The starting design is an antibody Fv whose heavy chain (HC) and light chain (LC) both rest against a bacterial polymerase beta nucleotidyltransferase domain-containing protein. All structures and effects on binding described here are computed, not measured.

Target sequence: MISKKQALIRLQGFKETNGSKYGIVSLGVFGSLARNQASENSDVDVVVETLNVDAFQMVHLKDELKNLLNTEIDIVRKRPTMNPFLKKRIEQDAVYV

Starting design: VH: EVQLLESGPELVRLGASVKVSCKASGYTFTDYIMYWVKQSHGKSLEWIGYIYPKTGVDSYNQKFKGKATLTVDKSSSTAFMHLNSLTSEDSAVYYCARYDSDVVTDTVKGYWGQGTSVTVSS VL: DIVMTQAAPSVPVTPGESVSISCRSSKSLVDYGGVIHLYWFLQRPGQSPQLLIYRASNRASGVPDRFSGSGSGTAFTLRISKVEAEDVGVYYCMQLEELPVTFGGGTKLDVK

Backbone model:
């Protein structure tokens, strides 16, 4: 299981080297890992804000982050129309790189 | 207008190689990932992989690793797919495709080439 | 890999009738943010595929409003009301929840 600190370090490196490819404005973790409550089988919850990109690039970003963190991930793109409860949770929990 | 123009039909022998081209126009070629899709006669579509023209970074469906190689020529705005060691199972129509989305409106548009028929003969 | 299943390989229809085409996935296509990664394509005879519906229910640009998509989780439906002769072709569902990208086997709409 990857630690919060290790995840943030790897995400920082990813954003620096691959951010322009995916139009990344912000990248962070939220949920149980961000709260230091992840279990062995937890997915890592990742939040991203992007510029205009190919809609299919999100599945490729998810795959690269899965390999980067060596674990299953849930990826959420910030959207004006996103679920307000999820938006609030991200605002409360997220740790950005 | 966005256009993807693929190369013409190919009739090739077992064990040979073929290179399919996809010439892009009407947009900035290097800004968008190019996808490749296979359609065998009477069968569904299979995703082959993609290439990002700006960097040349590619990724493949595991089924096509070792079979397909994706490259680009930025100066001619052309993507290429090379198929090696052809068998009858490689006989298919091959498409290049590109998608974009508008972050503000959250809409999606798709653009496909016309398809390149590859026929592998004994 | 996520398996996409279209149980009906073909559906006959008369112009003016309505039809529904089903698609099922082996895994939920709903991401953590509630976005549904299910897409519908039409391939008319002799043509390349064309995007009809993105994210389960949104019509692509230029697609008539007689096409509608619905469903969530693992079960999805494309509905075509008042079928026209130009609607003949094969309809494919596709998932973008995870790699590799996978397609259903297709459902041929046999008009008349």
């Amino acid at each position: 299981m990857i630690s919060k600190k290790q995840a943030l370090i790897r995400l920082q490196g990813f954003k620096e080297t691959n951010g322009s490819k995916y139009g990344i404005v912000s990248l962070g973790v939220f949920g149980s890992l961000a709260r230091n409550q992840a279990s062995e089988n937890s997915d890592v919850d990742v939040v991203v804000e992007t510029l205009n990109v190919d809609a299919f690039q999100m599945v490729h970003l998810k795959d690269e982050l899965k390999n980067l963190l060596n674990t299953e991930i849930d990826i959420v793109r910030k959207r004006p129309t996103m679920n307000p409860f999820l938006k609030k949770r991200i605002e409360q929990d997220a740790v950005y790189v | 207008e966005v256009q993807l123009l693929e190369s013409g039909p190919e009739l090739v022998r077992l064990g040979a190689s073929v290179k399919v081209s996809c010439k892009a126009s009407g947009y900035t070629f290097t800004d968008y990932i190019m996808y490749w899709v296979k359609q065998s006669h009477g069968k569904s579509l299979e995703w082959i992989g993609y290439i990002y023209p700006k960097t040349g970074v590619d990724s493949y469906n595991q089924k096509f690793k070792g079979k397909a190689t994706l490259t680009v020529d930025k100066s001619s705005s052309t993507a290429f797919m090379h198929l090696n060691s052809l068998t009858s199972e490689d006989s298919a129509v091959y498409y290049c495709a590109r998608y974009d989305s508008d972050v503000v409106t959250d809409t999606v548009k798709g653009y496909w080439g016309q398809g390149t028929s590859v026929t592998v003969s004994s | 890999d996520i398996v996409m299943t279209q149980a009906a390989p073909s559906v006959p229809v008369t112009p003016g009738e309505s039809v529904s085409i089903s698609c099922r996935s082996s895994k939920s296509l709903v991401d953590y943010g509630g976005v549904i990664h299910l897409y519908w394509f039409l391939q008319r005879p002799g043509q390349s595929p064309q995007l009809l519906i993105y994210r389960a229910s949104n019509r692509a640009s230029g697609v008539p409003d007689r096409f509608s998509g619905s469903g969530s989780g693992t079960a999805f439906t494309l509905r075509i009301s008042k079928v026209e002769a130009e609607d003949v072709g094969v309809y494919y569902c596709m998932q973008l929840e995870e790699l590799p990208v996978t397609f259903g086997g297709g459902t041929k709409l046999d008009v008349k």

Numbering is sequential along each chain, and residues without an HC or LC prefix belong to the target. HC Y35, HC Y99, LC M94 and LC L96 gather around F56 on a target helix, while LC L99 lies against V59, H60 and D63. LC Y32 covers a patch around F30 and V76. Salt bridges join HC D106 to R77 and R79, and LC E97 to K62. This design is the first reference, the running best on which each step builds.

## Step 1: HC D100S and HC S101R

Benchmarked against the reference, this variant ranks lower for predicted binding and is dropped. HC D100 only grazes V53 and D54, but HC S101 hydrogen-bonds to the V53 backbone. Arginine may fit that close approach poorly, although the variant has no reliable pose to confirm it.

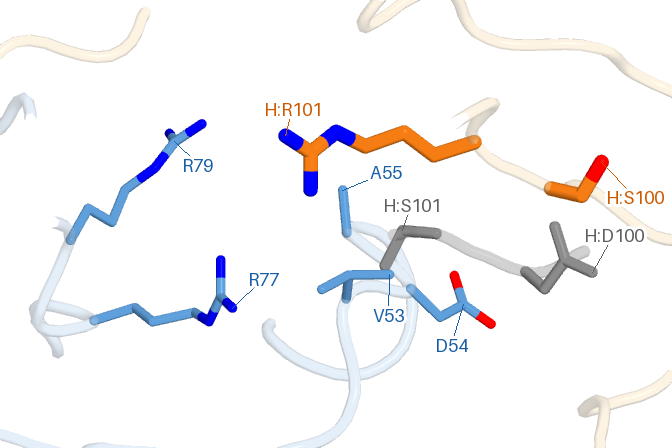
HC S101R and HC D100S near V53, D54 and R77, with old side chains gray, new ones orange and target residues blue. Here and below, any dashes link polar atoms that lie close in one sampled model; a bond that most other predictions lack is treated as absent in the text.

## Step 2: HC I33L and LC M94P

This variant is predicted to bind about as strongly, so the reference stays. HC L33 meets Q57 as isoleucine does. LC P94 gives up the methionine's contact with F56, and LC Y32 loses a hydrogen bond to R89, suggesting that neither interaction is essential.

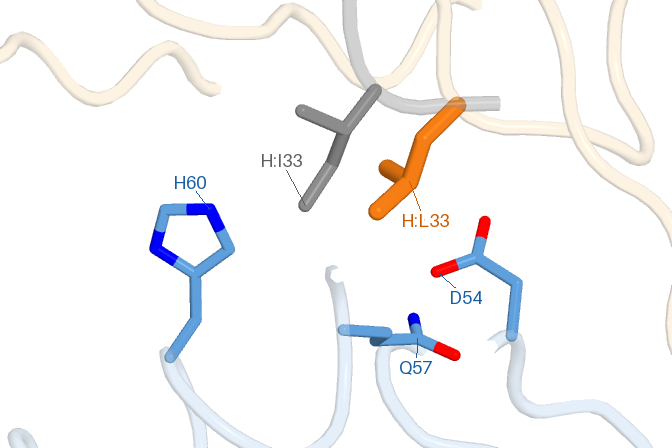
HC I33L beside target D54, Q57 and H60.

## Step 3: HC D106N and LC Y32R

In silico, these swaps should leave affinity about the same, and they are not kept. Neutral HC N106 loses the salt bridges to R77 and R79, while LC R32 leaves the F30 patch to pair with E49. The Fv sits differently, so the new arrangement may offset the losses.

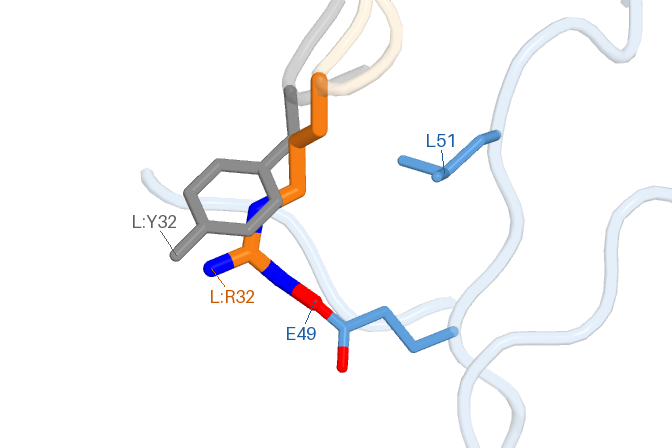
LC Y32R near target E49 and L51, with the old binder laid onto the new pose.

## Step 4: HC Y52H, LC L96F and LC E98L

This combination ranks below the reference for predicted binding and is set aside. Beforehand, HC Y52 leans on K21, LC L96 packs against F56 and LC E98 brushes V59. A ring might crowd F56, but the variant cannot be placed with confidence, leaving the cause open.

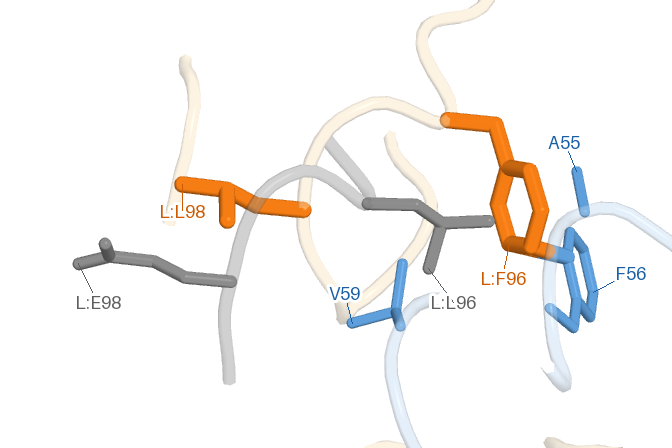
LC L96F and LC E98L beside target A55, F56 and V59.

## Step 5: HC Y52F and LC L96M

The variant is expected to bind less strongly, and the reference stands. These mild swaps remove a hydroxyl near K21 and put a more flexible chain beside F56, yet no dependable pose emerges. Together with step 4, this suggests that at least one of the two positions is sensitive to change.

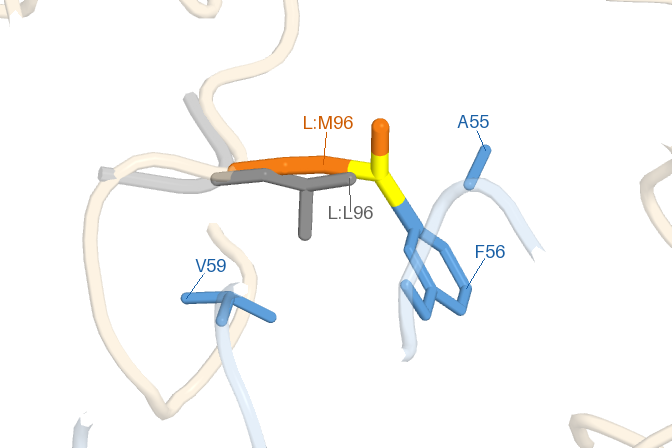
LC L96M beside target A55, F56 and V59.

## Step 6: HC D31H and HC I33V

In silico, this pair should lower affinity, and it is discarded. Both original residues meet Q57, HC D31 only faintly. Valine shortens the packing side chain and histidine removes a negative charge, but the resulting pose is too uncertain to show which matters.

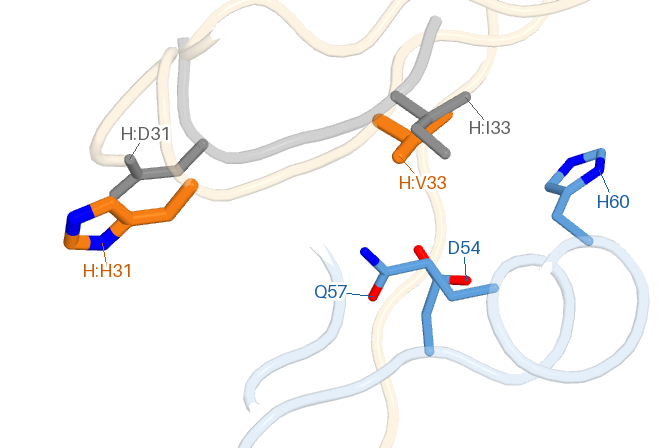
HC I33V and HC D31H near target D54, Q57 and H60.

## Step 7: LC Y32V

Compared with the reference, LC Y32V ranks higher for predicted binding and replaces it. Tyrosine spans F30, D45, D74, V76 and L86 and hydrogen-bonds to R89, whereas valine keeps only D74 and V76. This lone swap gains despite touching less of the target, perhaps because a compact, branched side chain settles more easily against the strand.

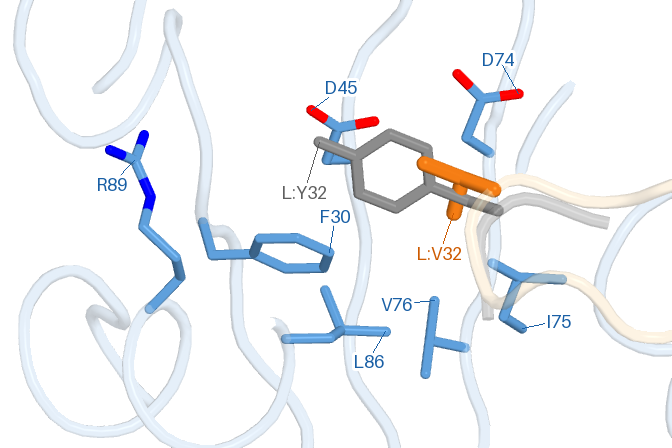
LC Y32V among target F30, D74, V76 and R89.

## Step 8: LC P100T

The LC P100T variant is predicted to bind far less strongly and is rejected. The proline has no stable contact with the target, and the variant yields no trustworthy pose, so contacts do not explain the loss. Proline's rigidity may hold the neighbouring loop residues against the helix.

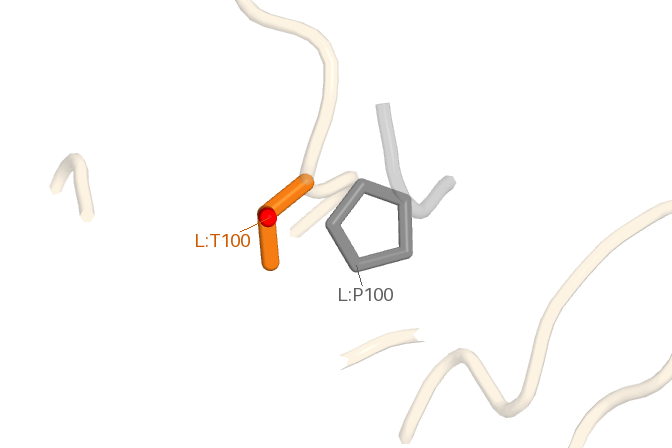
LC P100T, with no target residue close enough to be drawn.

## Step 9: HC I33S and LC E97Y

In silico, these swaps should raise affinity, and both enter the reference. HC I33 by now only skims the target, whereas serine hydrogen-bonds to D54 through backbone and side chain. LC Y97 keeps the backbone hydrogen bond to K62 but gives up the salt bridge. The pose shifts, moving HC Y52 from K21 to Q57 and letting HC Y50 bond to H60 in place of HC Y35. A small donor plausibly suits the acidic D54, though neither swap is isolated.

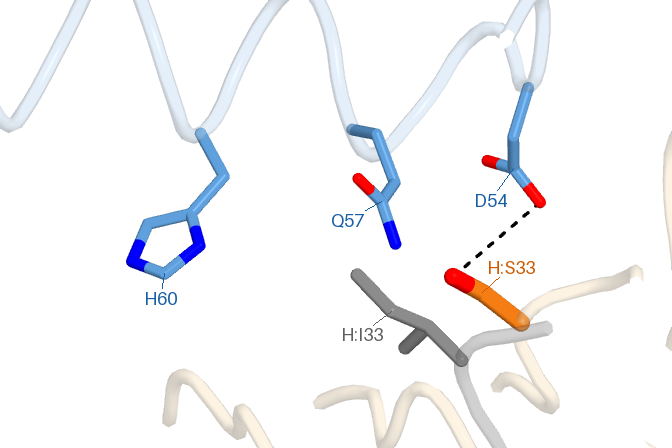
HC I33S beside target D54, Q57 and H60.

## Step 10: LC V32I and LC L99F

This variant ranks above the reference for predicted binding and is carried forward. In the shifted pose LC V32 touches F30 and D74, and isoleucine extends this to D45 and V76. LC F99 retains V59 and H60 and adds F56. Fuller packing may explain the gain, as may the easing of a repulsion between LC E98 and the target's E72.

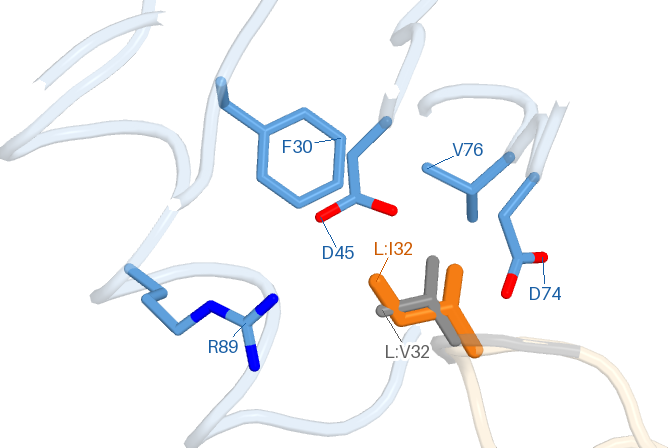
LC V32I among target F30, D45, D74 and V76.

## Step 11: HC T55N, LC I32V and LC Y97F

The variant is expected to bind more strongly and becomes the reference. HC T55 scarcely reaches K21, while the longer asparagine hydrogen-bonds to its backbone, a plausible source of the gain. LC V32 releases D45 but holds F30, D74 and V76. LC F97 preserves the backbone bond to K62, which needs no hydroxyl.

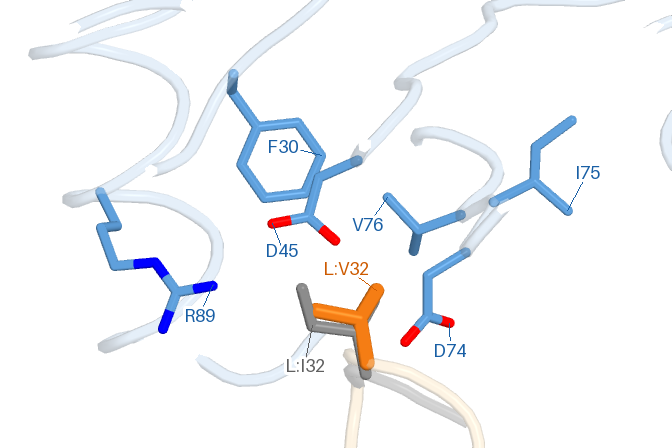
LC I32V among target F30, D45, D74 and V76.

## Step 12: HC D58T

In silico, HC D58T should lower affinity, so aspartate stays. Either residue makes only glancing contact with H60, and the one change elsewhere, loss of a like-charge approach between LC K27 and the target's K66, ought to help. The contacts leave this result unexplained.

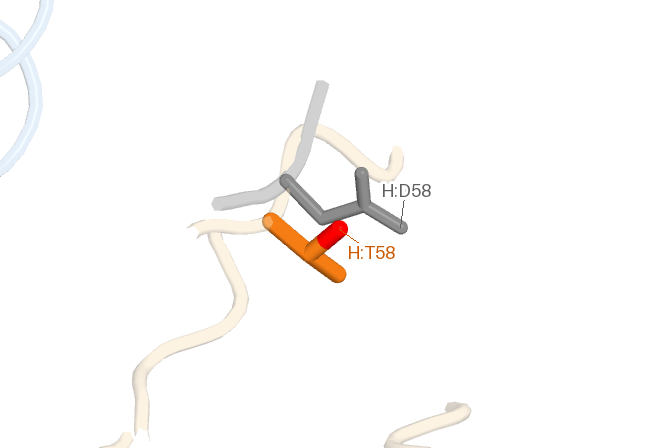
HC D58T, with no target residue near enough to appear.

## Step 13: LC V35T and LC F99W

Against the reference, this pair ranks far lower for predicted binding and is dropped. LC T35 turns a faint contact with R79 into a hydrogen bond. LC W99, however, leaves F56 and V59 to lie on H60 and D63, and HC S33 and HC Y50 also lose F56. Tryptophan may be too bulky for this part of the helix.

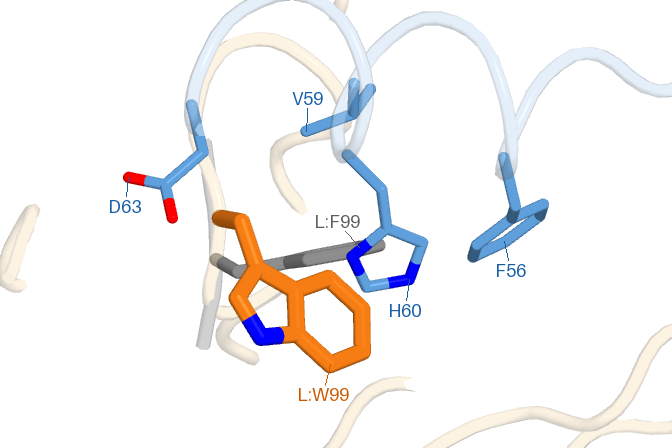
LC F99W beside target F56, V59, H60 and D63.

## Step 14: HC Y50F and HC S101Y

This variant is predicted to bind far less strongly and is not retained. HC F50 still packs against F56 and H60 but, lacking the hydroxyl, loses the hydrogen bonds to Q57 and H60. HC Y101 rests on V53, which serine now hardly meets. The missing bonds seem the likelier cause.

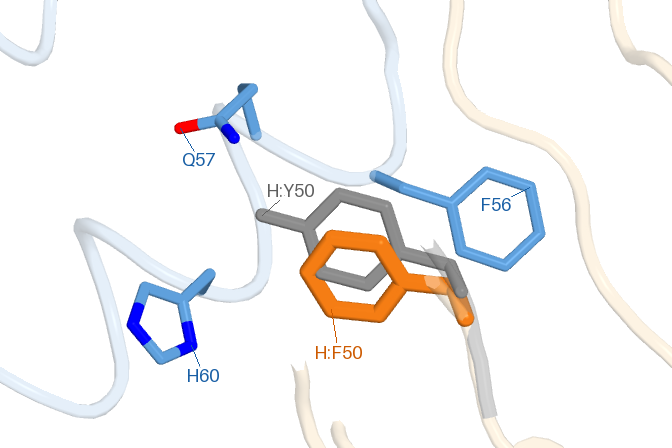
HC Y50F beside target F56, Q57 and H60.

## Step 15: HC N55T, LC V32Y and LC F97L

In silico, these swaps should lower affinity sharply, and the reference holds. HC T55 loses the bond to the K21 backbone, and LC L97 the bond to K62. LC Y32 regains its broad footprint but forfeits valine's backbone bond to D74. Step 7 casts suspicion on the tyrosine, although all three may contribute.

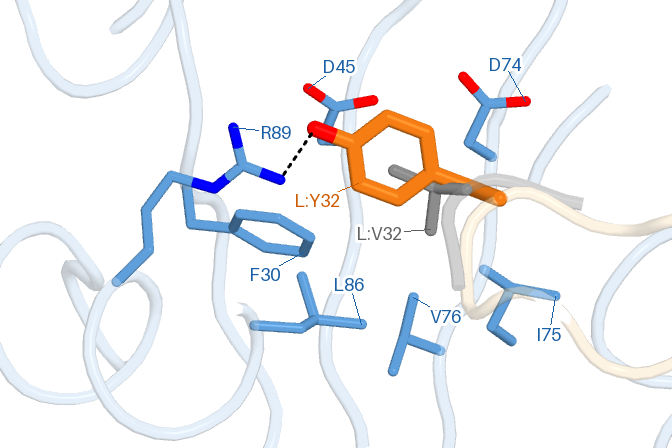
LC V32Y among target F30, D74, L86 and R89.

## Step 16: HC Y50N, LC V32R and LC F99W

This combination ranks far below the reference for predicted binding and is discarded. HC N50 keeps H60 but loses F56 and Q57, and LC W99 again misses F56. LC R32 trades the backbone bond to D74 for a salt bridge with D45. As the pose shifts, HC S33 loses F56 and its backbone bond to D54. The new contacts apparently cannot compensate for the disturbance around the helix.

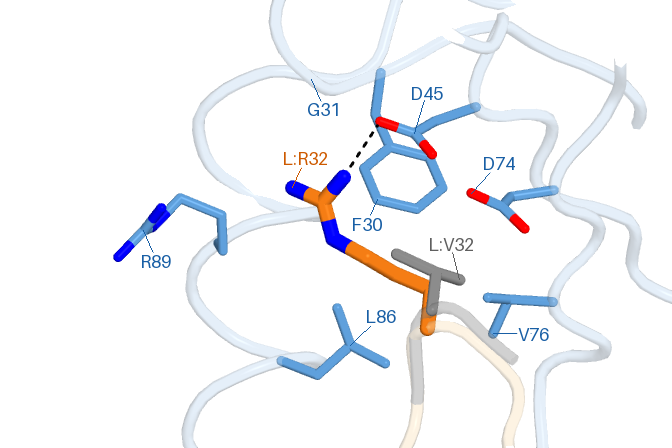
LC V32R among target F30, D45, D74 and V76.

## Step 17: HC S59R, HC Y99L and HC S101Y

The variant is expected to bind more strongly, and all three swaps are kept. Where serine merely touches H60, HC R59 also hydrogen-bonds to it and reaches D63 for a salt bridge, a plausible benefit of its length and charge. HC L99 keeps F56 while releasing A55, and HC Y101 again covers V53. That tyrosine is tolerated here, which further implicates HC Y50F in step 14.

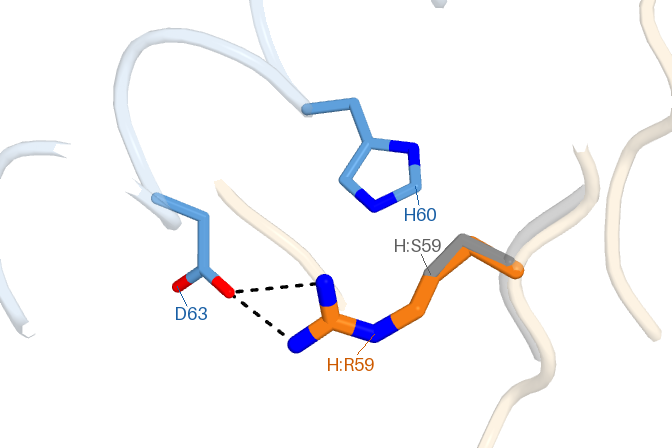
HC S59R beside target H60 and D63.

## The final design and the target's preferences

The step 17 design is the best overall, ranking far above the start for predicted binding, with a confidently modelled interface. It carries HC I33S, T55N, S59R, Y99L and S101Y, together with LC Y32V, E97F and L99F.

Final design: VH: EVQLLESGPELVRLGASVKVSCKASGYTFTDYSMYWVKQSHGKSLEWIGYIYPKNGVDRYNQKFKGKATLTVDKSSSTAFMHLNSLTSEDSAVYYCARLDYDVVTDTVKGYWGQGTSVTVSS VL: DIVMTQAAPSVPVTPGESVSISCRSSKSLVDVGGVIHLYWFLQRPGQSPQLLIYRASNRASGVPDRFSGSGSGTAFTLRISKVEAEDVGVYYCMQLFEFPVTFGGGTKLDVK

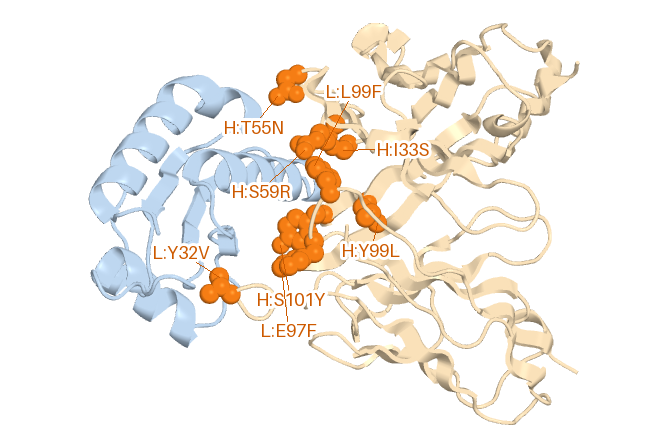
The final complex, with the target pale blue, the binder pale orange and side chains that differ from the start as orange spheres.

The predictions favor a binder that encloses F56 in aromatic and aliphatic side chains, here HC Y35, HC W47, HC Y50, HC L99, LC L96 and LC F99. Around this core they favor matched polar groups: serine at HC 33 for D54, the HC Y50 hydroxyl for Q57 and H60, asparagine at HC 55 for the K21 backbone, and arginine at HC 59 for D63. The patch around F30 and V76 suits a compact, branched residue at LC 32, while LC 97 can hold K62 through its backbone without an acidic side chain.

The predictions argue against returning tyrosine to LC 32 and against threonine in place of LC P100 or HC D58, even though those two residues hardly meet the target. These cautions rest on single swaps. Grouped swaps, which support the other preferences less directly, also warn against tryptophan at LC 99 and against removing the hydroxyl or ring of HC Y50.